# Swapping side chains on a minibinder for a Luteimonas oxidoreductase domain

The surface this binder covers is mostly loops and short strands, dotted with arginines, acidic groups, a histidine and a tyrosine. It belongs to an oxidoreductase molybdopterin-binding domain-containing protein from Luteimonas, and the binder is a helical, 76-residue miniprotein.

Target sequence: MPLPRSLLPALLLTLPLWVGAQDARPDTAPGRASPPAAIASPQVVPLDEAARATLERHDVVFDDHGTTRRCEGVSLAALLQASGAMPVAPLRGGDLTRYVLVSARDGYRALFSLAELDPTLGGRTVLLADRCDDRPLEATRGPLRLVIAGDTRAARSVRQVERIVVVAAP

Starting binder: GPTYEDFDNMSEEQLAEYAKAFLKELYKSKDTDEDLKKIEDVGGAYLDAIDNGMPKSFIKKLRKALIEALANWYAQ

Every structure and binding effect here is computed by a prediction model, not measured. Each mutant is made from the baseline, the best design so far, and compared with it.

1. In the binder's third helix, Gly44 hydrogen-bonds through its backbone to target Arg141, Asp51 touches target His65 and Arg153, and Asn52 rests on target Tyr108. Does combining Gly44→Glu, Asp51→Glu and Asn52→Asp gain or lose affinity? Result: It loses predicted affinity, and the baseline stays. The model finds no reliable pose. Glutamate may crowd the space glycine leaves, but no swap can be singled out.

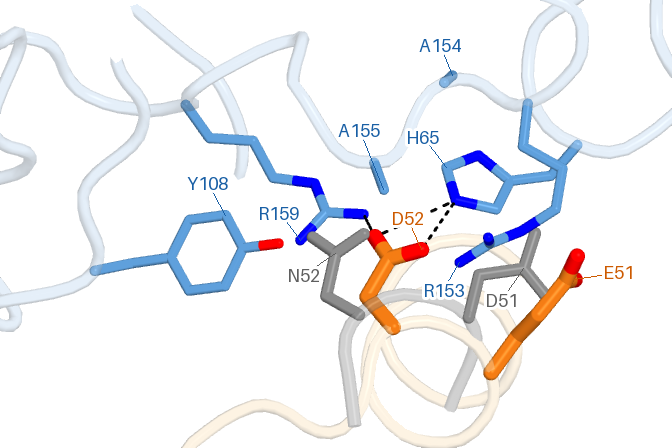
Asn52→Asp and Asp51→Glu near target His65, Tyr108 and Arg153, with old side chains gray, new ones orange and target residues blue. Dashes in these pictures mark polar contacts in a single prediction; some don't hold up in repeat predictions, and the text doesn't count them.

2. Binder Met54, in a loop, leans on target Tyr108. Does Met54→Val improve binding? Result: No, it is a large predicted regression, with no convincing placement. Short, branched valine may lack the reach this position needs.

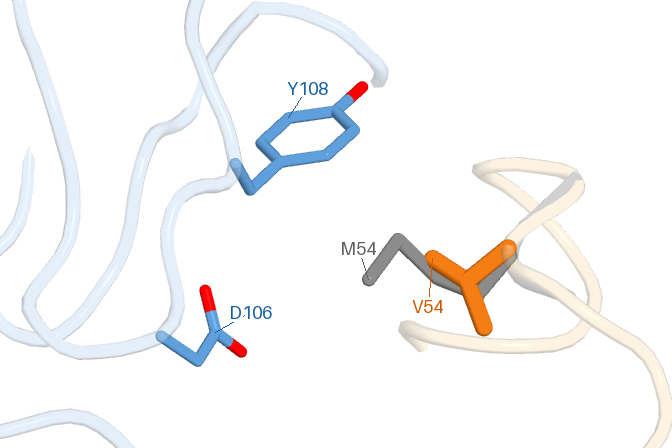
Met54→Val overlaid on the baseline pose, beside target Asp106 and Tyr108.

3. Binder Lys30, also in a loop, has no regular partner, while Met54 contacts target Tyr108. Is it true that Lys30→Pro with Met54→Gln would impair recognition? Result: Not true; predicted recognition improves, and this becomes the baseline. Pro30 meets target Arg135, though binder Tyr27 loses its hydrogen bond to target Glu138. Gln54 keeps the Tyr108 contact and hydrogen-bonds to target Asp106 and Arg159. Its amide plausibly suits these charged neighbors, but proline may contribute too.

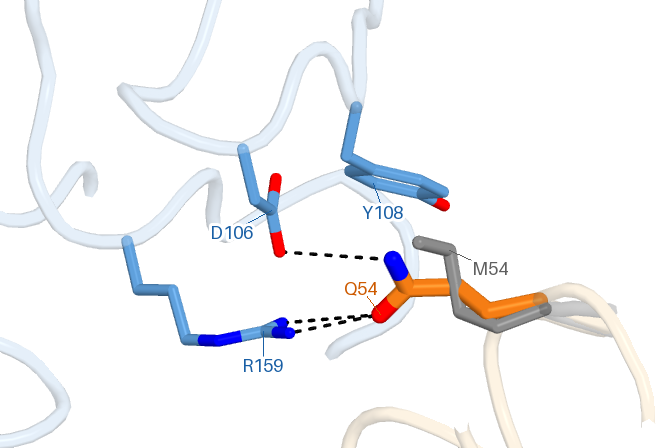
Met54→Gln in the new pose, with target Asp106, Tyr108 and Arg159.

4. Binder Lys56, in the fourth helix, makes no lasting target contact. Does Lys56→Tyr make the association less stable? Result: Yes, it is modelled as less stable, so lysine stays. Tyrosine finds no partner either, and the contacts leave the loss unexplained.

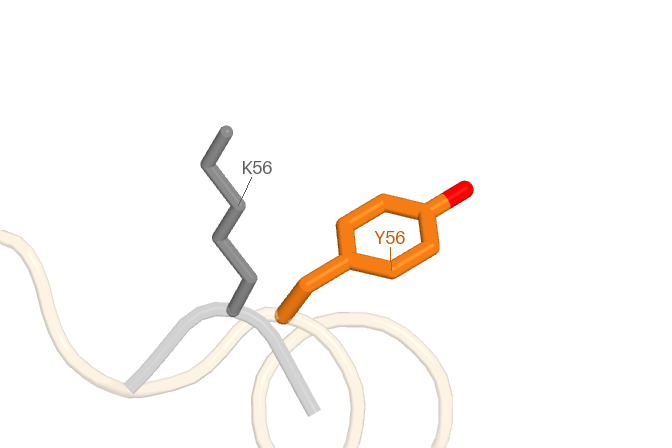
Lys56→Tyr, with no target residue close enough to draw.

5. Binder Phe22, in the second helix, touches target Leu3. Asp48, in the third, forms salt bridges with target Arg141 and Arg145 and hydrogen-bonds to target His65. Would Phe22→Arg with Asp48→Tyr bind less well? Result: Yes, far less well by prediction, with no dependable pose. One swap puts charge into a greasy contact and the other removes it from an arginine cluster; either could be costly.

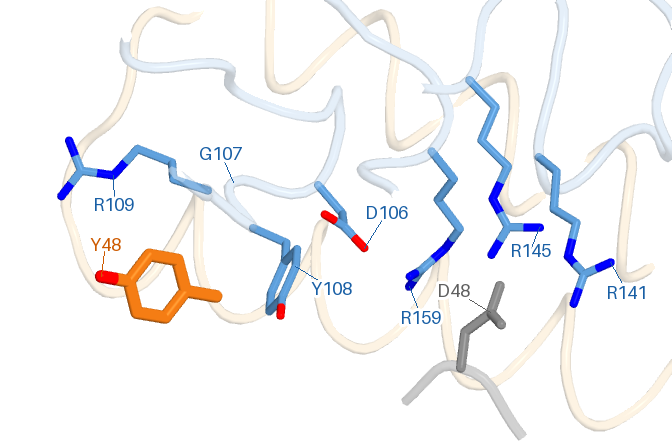
Asp48→Tyr overlaid on the baseline pose, near target Arg141, Arg145 and Arg159.

6. Binder Ala45 sits against target Thr140, Asn52 hydrogen-bonds to target Tyr108, and the terminal Gln76 grazes target Arg5. Does combining Ala45→Gly, Asn52→Pro and Gln76→Gly gain or lose affinity? Result: Predicted affinity falls sharply, and placement becomes uncertain. Glycine and proline both tend to destabilize helices, so the third helix may suffer.

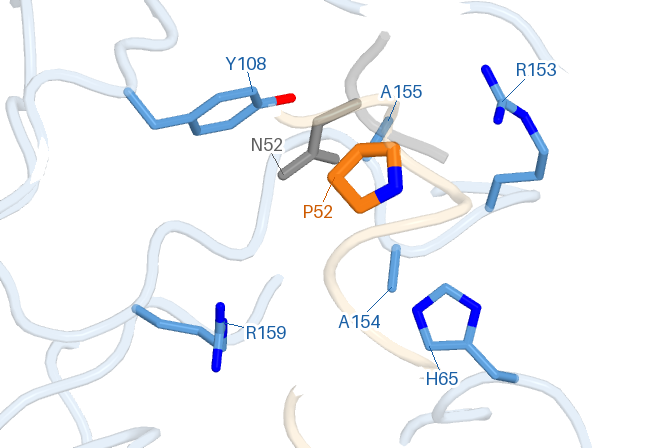
Asn52→Pro near target Tyr108, Arg153 and Arg159.

7. Binder Thr32, in a loop, and Ala49, in the third helix, lack steady partners; Asn52 hydrogen-bonds to target Tyr108. Do Thr32→Lys, Ala49→Tyr and Asn52→Asp together improve binding? Result: Yes, a predicted improvement, and all three carry forward. Tyr49 hydrogen-bonds to target Asp106 and lies against target Arg159. Asp52 keeps Tyr108 and adds a salt bridge to Arg159. The pose shifts, bringing binder Asp41 onto target Thr140 and loosening the contacts of binder Pro30 and Gln54. Engaging Arg159 likely helps, whereas Lys32 lands near the like-charged target Arg135.

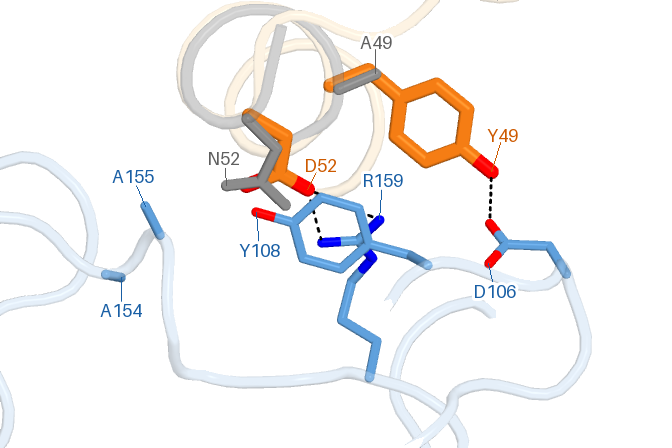
Asn52→Asp and Ala49→Tyr with target Asp106, Tyr108 and Arg159.

8. Binder Asp51 touches target His65 and forms a salt bridge with target Arg153. Is it true that Asp51→Glu would impair recognition? Result: Not true; predicted recognition stays steady, and the baseline is unchanged. In a shifted pose, Glu51 hydrogen-bonds to His65 while binder Asp52 takes over the Arg153 salt bridge. Gains and losses appear to cancel.

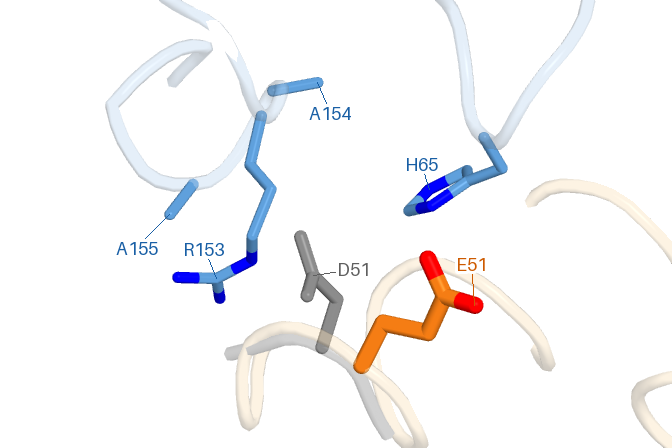
Asp51→Glu beside target His65 and Arg153.

9. Binder Phe58, in the fourth helix, has no consistent target contact. Does Phe58→Asp make the association less stable? Result: No, computed stability is about the same, and the swap is not kept. The pose moves, trading some contacts around target Arg153 and Arg159, but Asp58 stays clear of the target, which may explain the tolerance.

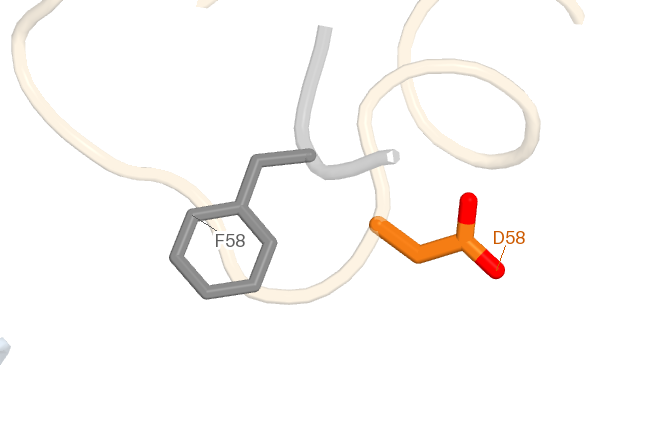
Phe58→Asp, with no target residue near enough to show.

10. Binder Asp52 engages target Tyr108 and Arg159, while Gln54 now only brushes those two and target Asp106. Would Asp52→Asn with Gln54→Asp bind less well? Result: Yes, predicted binding is much weaker, with no settled pose. Moving the negative charge forfeits the Asp52 salt bridge and may bring repulsion from Asp106.

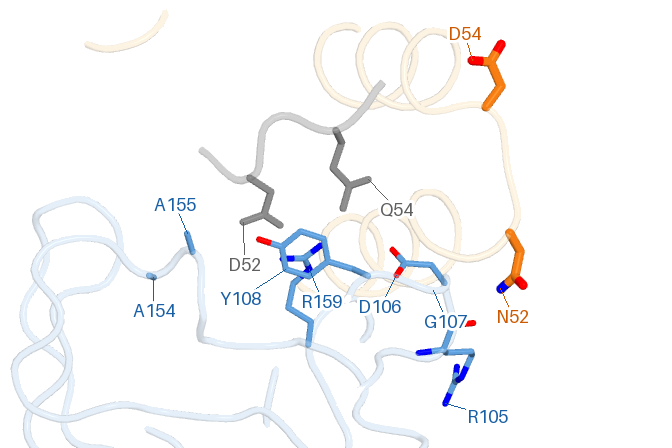
Asp52→Asn and Gln54→Asp overlaid on the baseline pose, near target Asp106, Tyr108 and Arg159.

11. Binder Ser29, in a loop, skims target Arg135, Ala45 rests on target Thr140, and Gln54 lightly touches the target's Tyr108 patch. Does combining Ser29→Trp, Ala45→Gln and Gln54→Met gain or lose affinity? Result: It loses a great deal of predicted affinity. Trp29 adds little, Gln45 still meets Thr140, and Met54 leans on Tyr108. The pose shifts, costing binder Asp41 a hydrogen bond to Thr140 and binder Asp48 its packing against target Arg159. The bulkier Gln45 might nudge the helix aside.

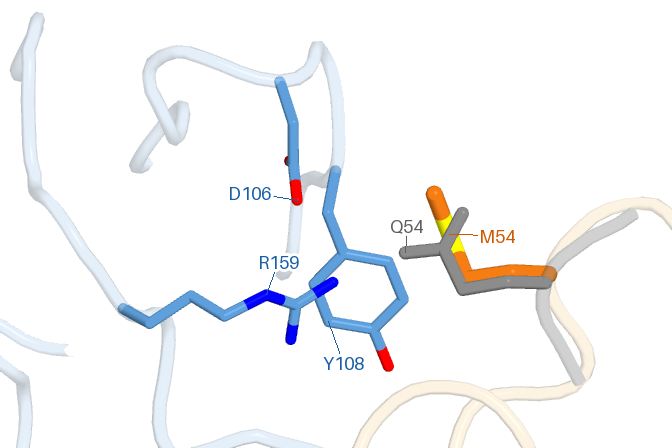
Gln54→Met near target Asp106, Tyr108 and Arg159.

12. Binder Tyr49, Asp52 and, more loosely, Gln54 cover target Asp106, Tyr108 and Arg159. Does reverting them with Tyr49→Ala, Asp52→Asn and Gln54→Met improve binding? Result: No, the model predicts a large regression. The binder shifts, Ala49 loses contact, and Asn52 and Met54 merely rest on Tyr108. The group's hydrogen bonds and salt bridge probably matter collectively.

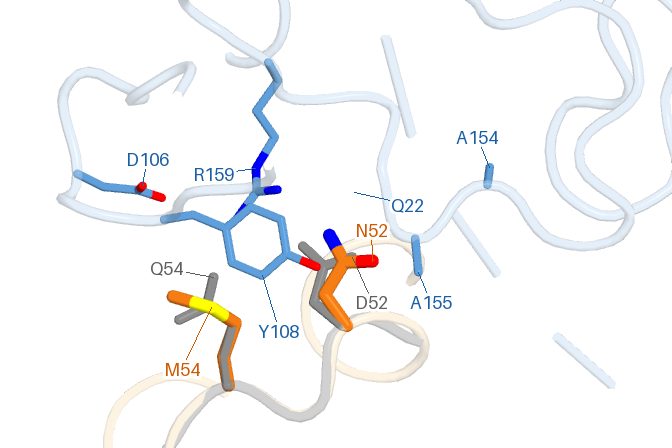
Asp52→Asn and Gln54→Met in the mutant's pose, with target Asp106, Tyr108 and Arg159.

13. Binder Tyr27, in the second helix, lies on target Thr67 and Arg69 and hydrogen-bonds to target Arg141. Leu47 touches target His65, and Asp48 bridges to target Arg141, Arg145 and Arg159. Is it true that Tyr27→Ile, Leu47→Ile and Asp48→Asn together would impair recognition? Result: True, predicted recognition is severely impaired, and no trustworthy pose emerges. Neutral asparagine cannot form salt bridges, though the lost tyrosine or reshaped leucine could also be responsible.

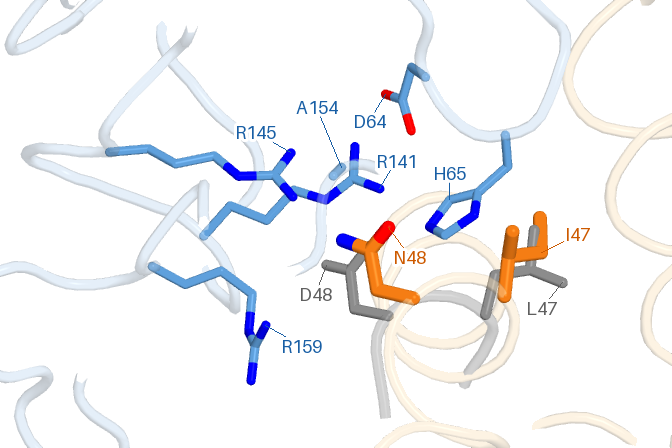
Asp48→Asn and Leu47→Ile overlaid on the baseline pose, near target His65, Arg141 and Arg145.

14. Binder Glu40, in the third helix, sits against the like-charged target Glu138, and Asp51 pairs with target Arg153. Does Glu40→Asp with Asp51→Asn make the association less stable? Result: Yes, far less stable in the model, which cannot place it reliably. Since glutamate is tolerated at 51, losing the charge there is a plausible cause, but shortening Glu40 may also hurt.

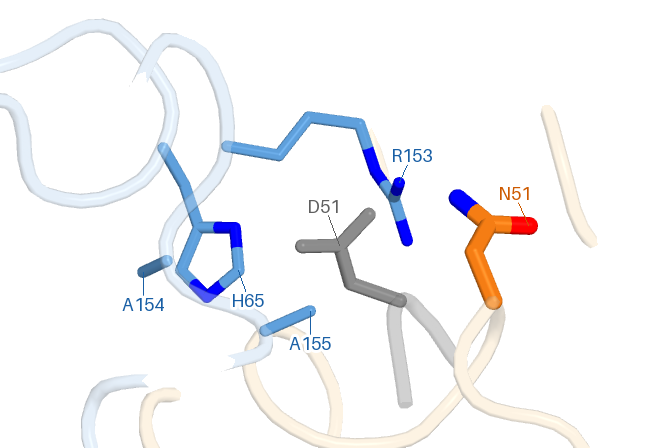
Asp51→Asn overlaid on the baseline pose, beside target His65 and Arg153.

15. Binder Asp48 and Asp52 share salt bridges to target Arg159, and Asp48 also holds target Arg141 and Arg145. Would Asp48→Tyr with Asp52→Arg bind less well? Result: Yes, it is expected to bind far less well, and its pose is unresolved. Removing two acids and adding a positive charge probably suits these arginines poorly.

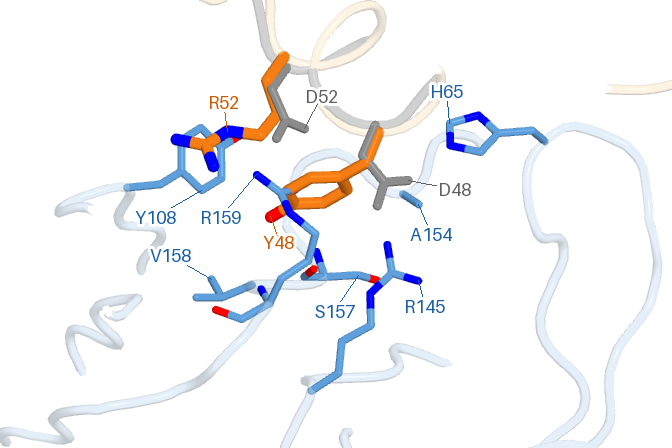
Asp48→Tyr and Asp52→Arg overlaid on the baseline pose, near target Tyr108, Arg145 and Arg159.

16. Binder Tyr49 hydrogen-bonds to target Asp106 and packs against target Arg159. Does Tyr49→Arg gain or lose affinity? Result: Predicted affinity drops steeply, leaving no credible pose. Arginine could in principle pair with Asp106, but repulsion from Arg159 and the missing ring likely outweigh that.

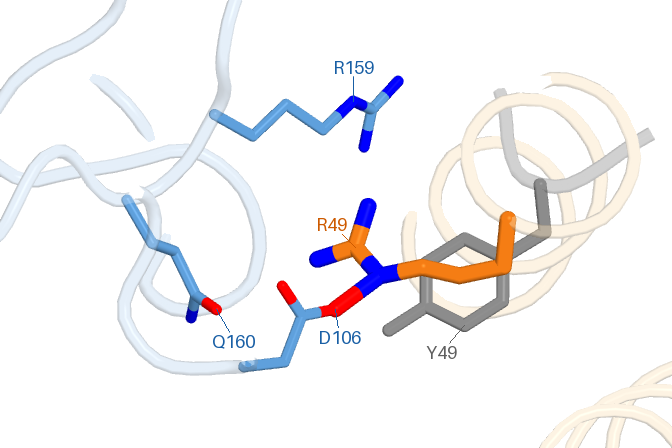
Tyr49→Arg near target Asp106 and Arg159.

17. Binder Ser29 makes only glancing contact with target Arg135. Does Ser29→Glu improve binding? Result: Yes, a predicted improvement, and the new baseline. Glu29 packs against target Leu3 and makes a backbone hydrogen bond with Arg135. Binder Trp73 gains target Leu8, while binder Asp41 loses much of its Thr140 contact. No new salt bridge appears, so the benefit may come from fitting the target's N-terminal stretch better.

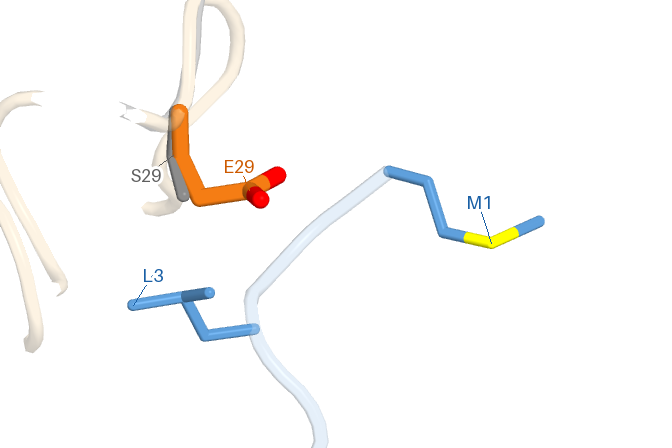
Ser29→Glu in the new pose, beside target Met1 and Leu3.

18. Binder Asp41, in the third helix, hydrogen-bonds to the backbone of target Ala139 and, through its own backbone, to target Thr140. Is it true that Asp41→Tyr would impair recognition? Result: True, modelled recognition is badly impaired, with no firm placement. The large ring probably cannot reproduce aspartate's close fit against this loop.

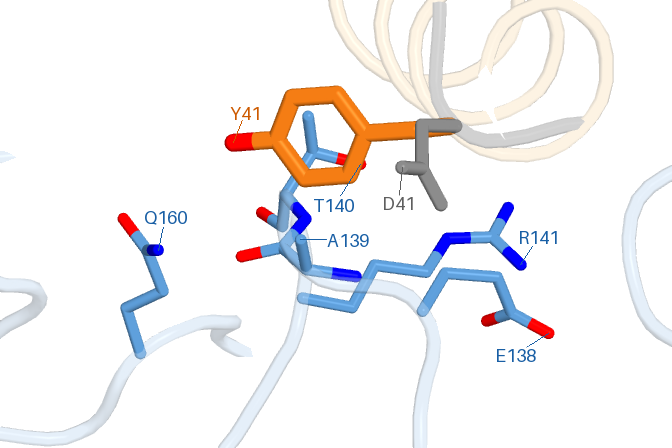
Asp41→Tyr overlaid on the baseline pose, near target Glu138, Ala139 and Thr140.

The best design overall is mutant 17, carrying Ser29→Glu, Lys30→Pro, Thr32→Lys, Ala49→Tyr, Asn52→Asp and Met54→Gln. It is predicted to bind far better than the start, with a confidently modelled interface.

Final binder: GPTYEDFDNMSEEQLAEYAKAFLKELYKEPDKDEDLKKIEDVGGAYLDYIDDGQPKSFIKKLRKALIEALANWYAQ

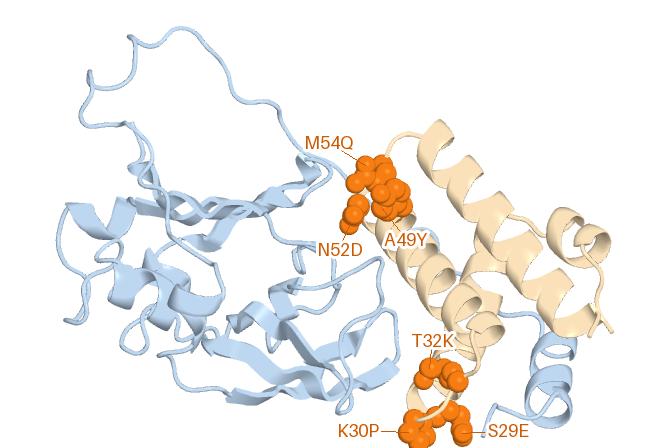
The final complex, with the target pale blue, the binder pale orange and the changed side chains as orange spheres.

What does this target want? The predictions favor an acidic face on the binder's third helix: Asp48 for target Arg141 and Arg145, Asp or Glu at 51 for target His65 and Arg153, and Asp52 for target Tyr108 and Arg159. They also favor Tyr49 between target Asp106 and Arg159, compact Asp41 and Ala45 against the target's Thr140 loop, and Glu29 beside target Leu3. At binder position 54, the longer, polar glutamine is the best-supported choice.

Binder Tyr27 and Leu47 cover target Thr67, Arg69 and His65, while binder Phe22, Leu26, Leu36 and Trp73 offer hydrophobic partners to target Leu3 and Leu8. None of these is tested alone.

The clearest things to avoid, by prediction, are arginine at binder position 49, tyrosine at 41 or 56, and valine at 54. Combined swaps also warn, less directly, against neutralizing the acidic face or putting glycine or proline into its helix.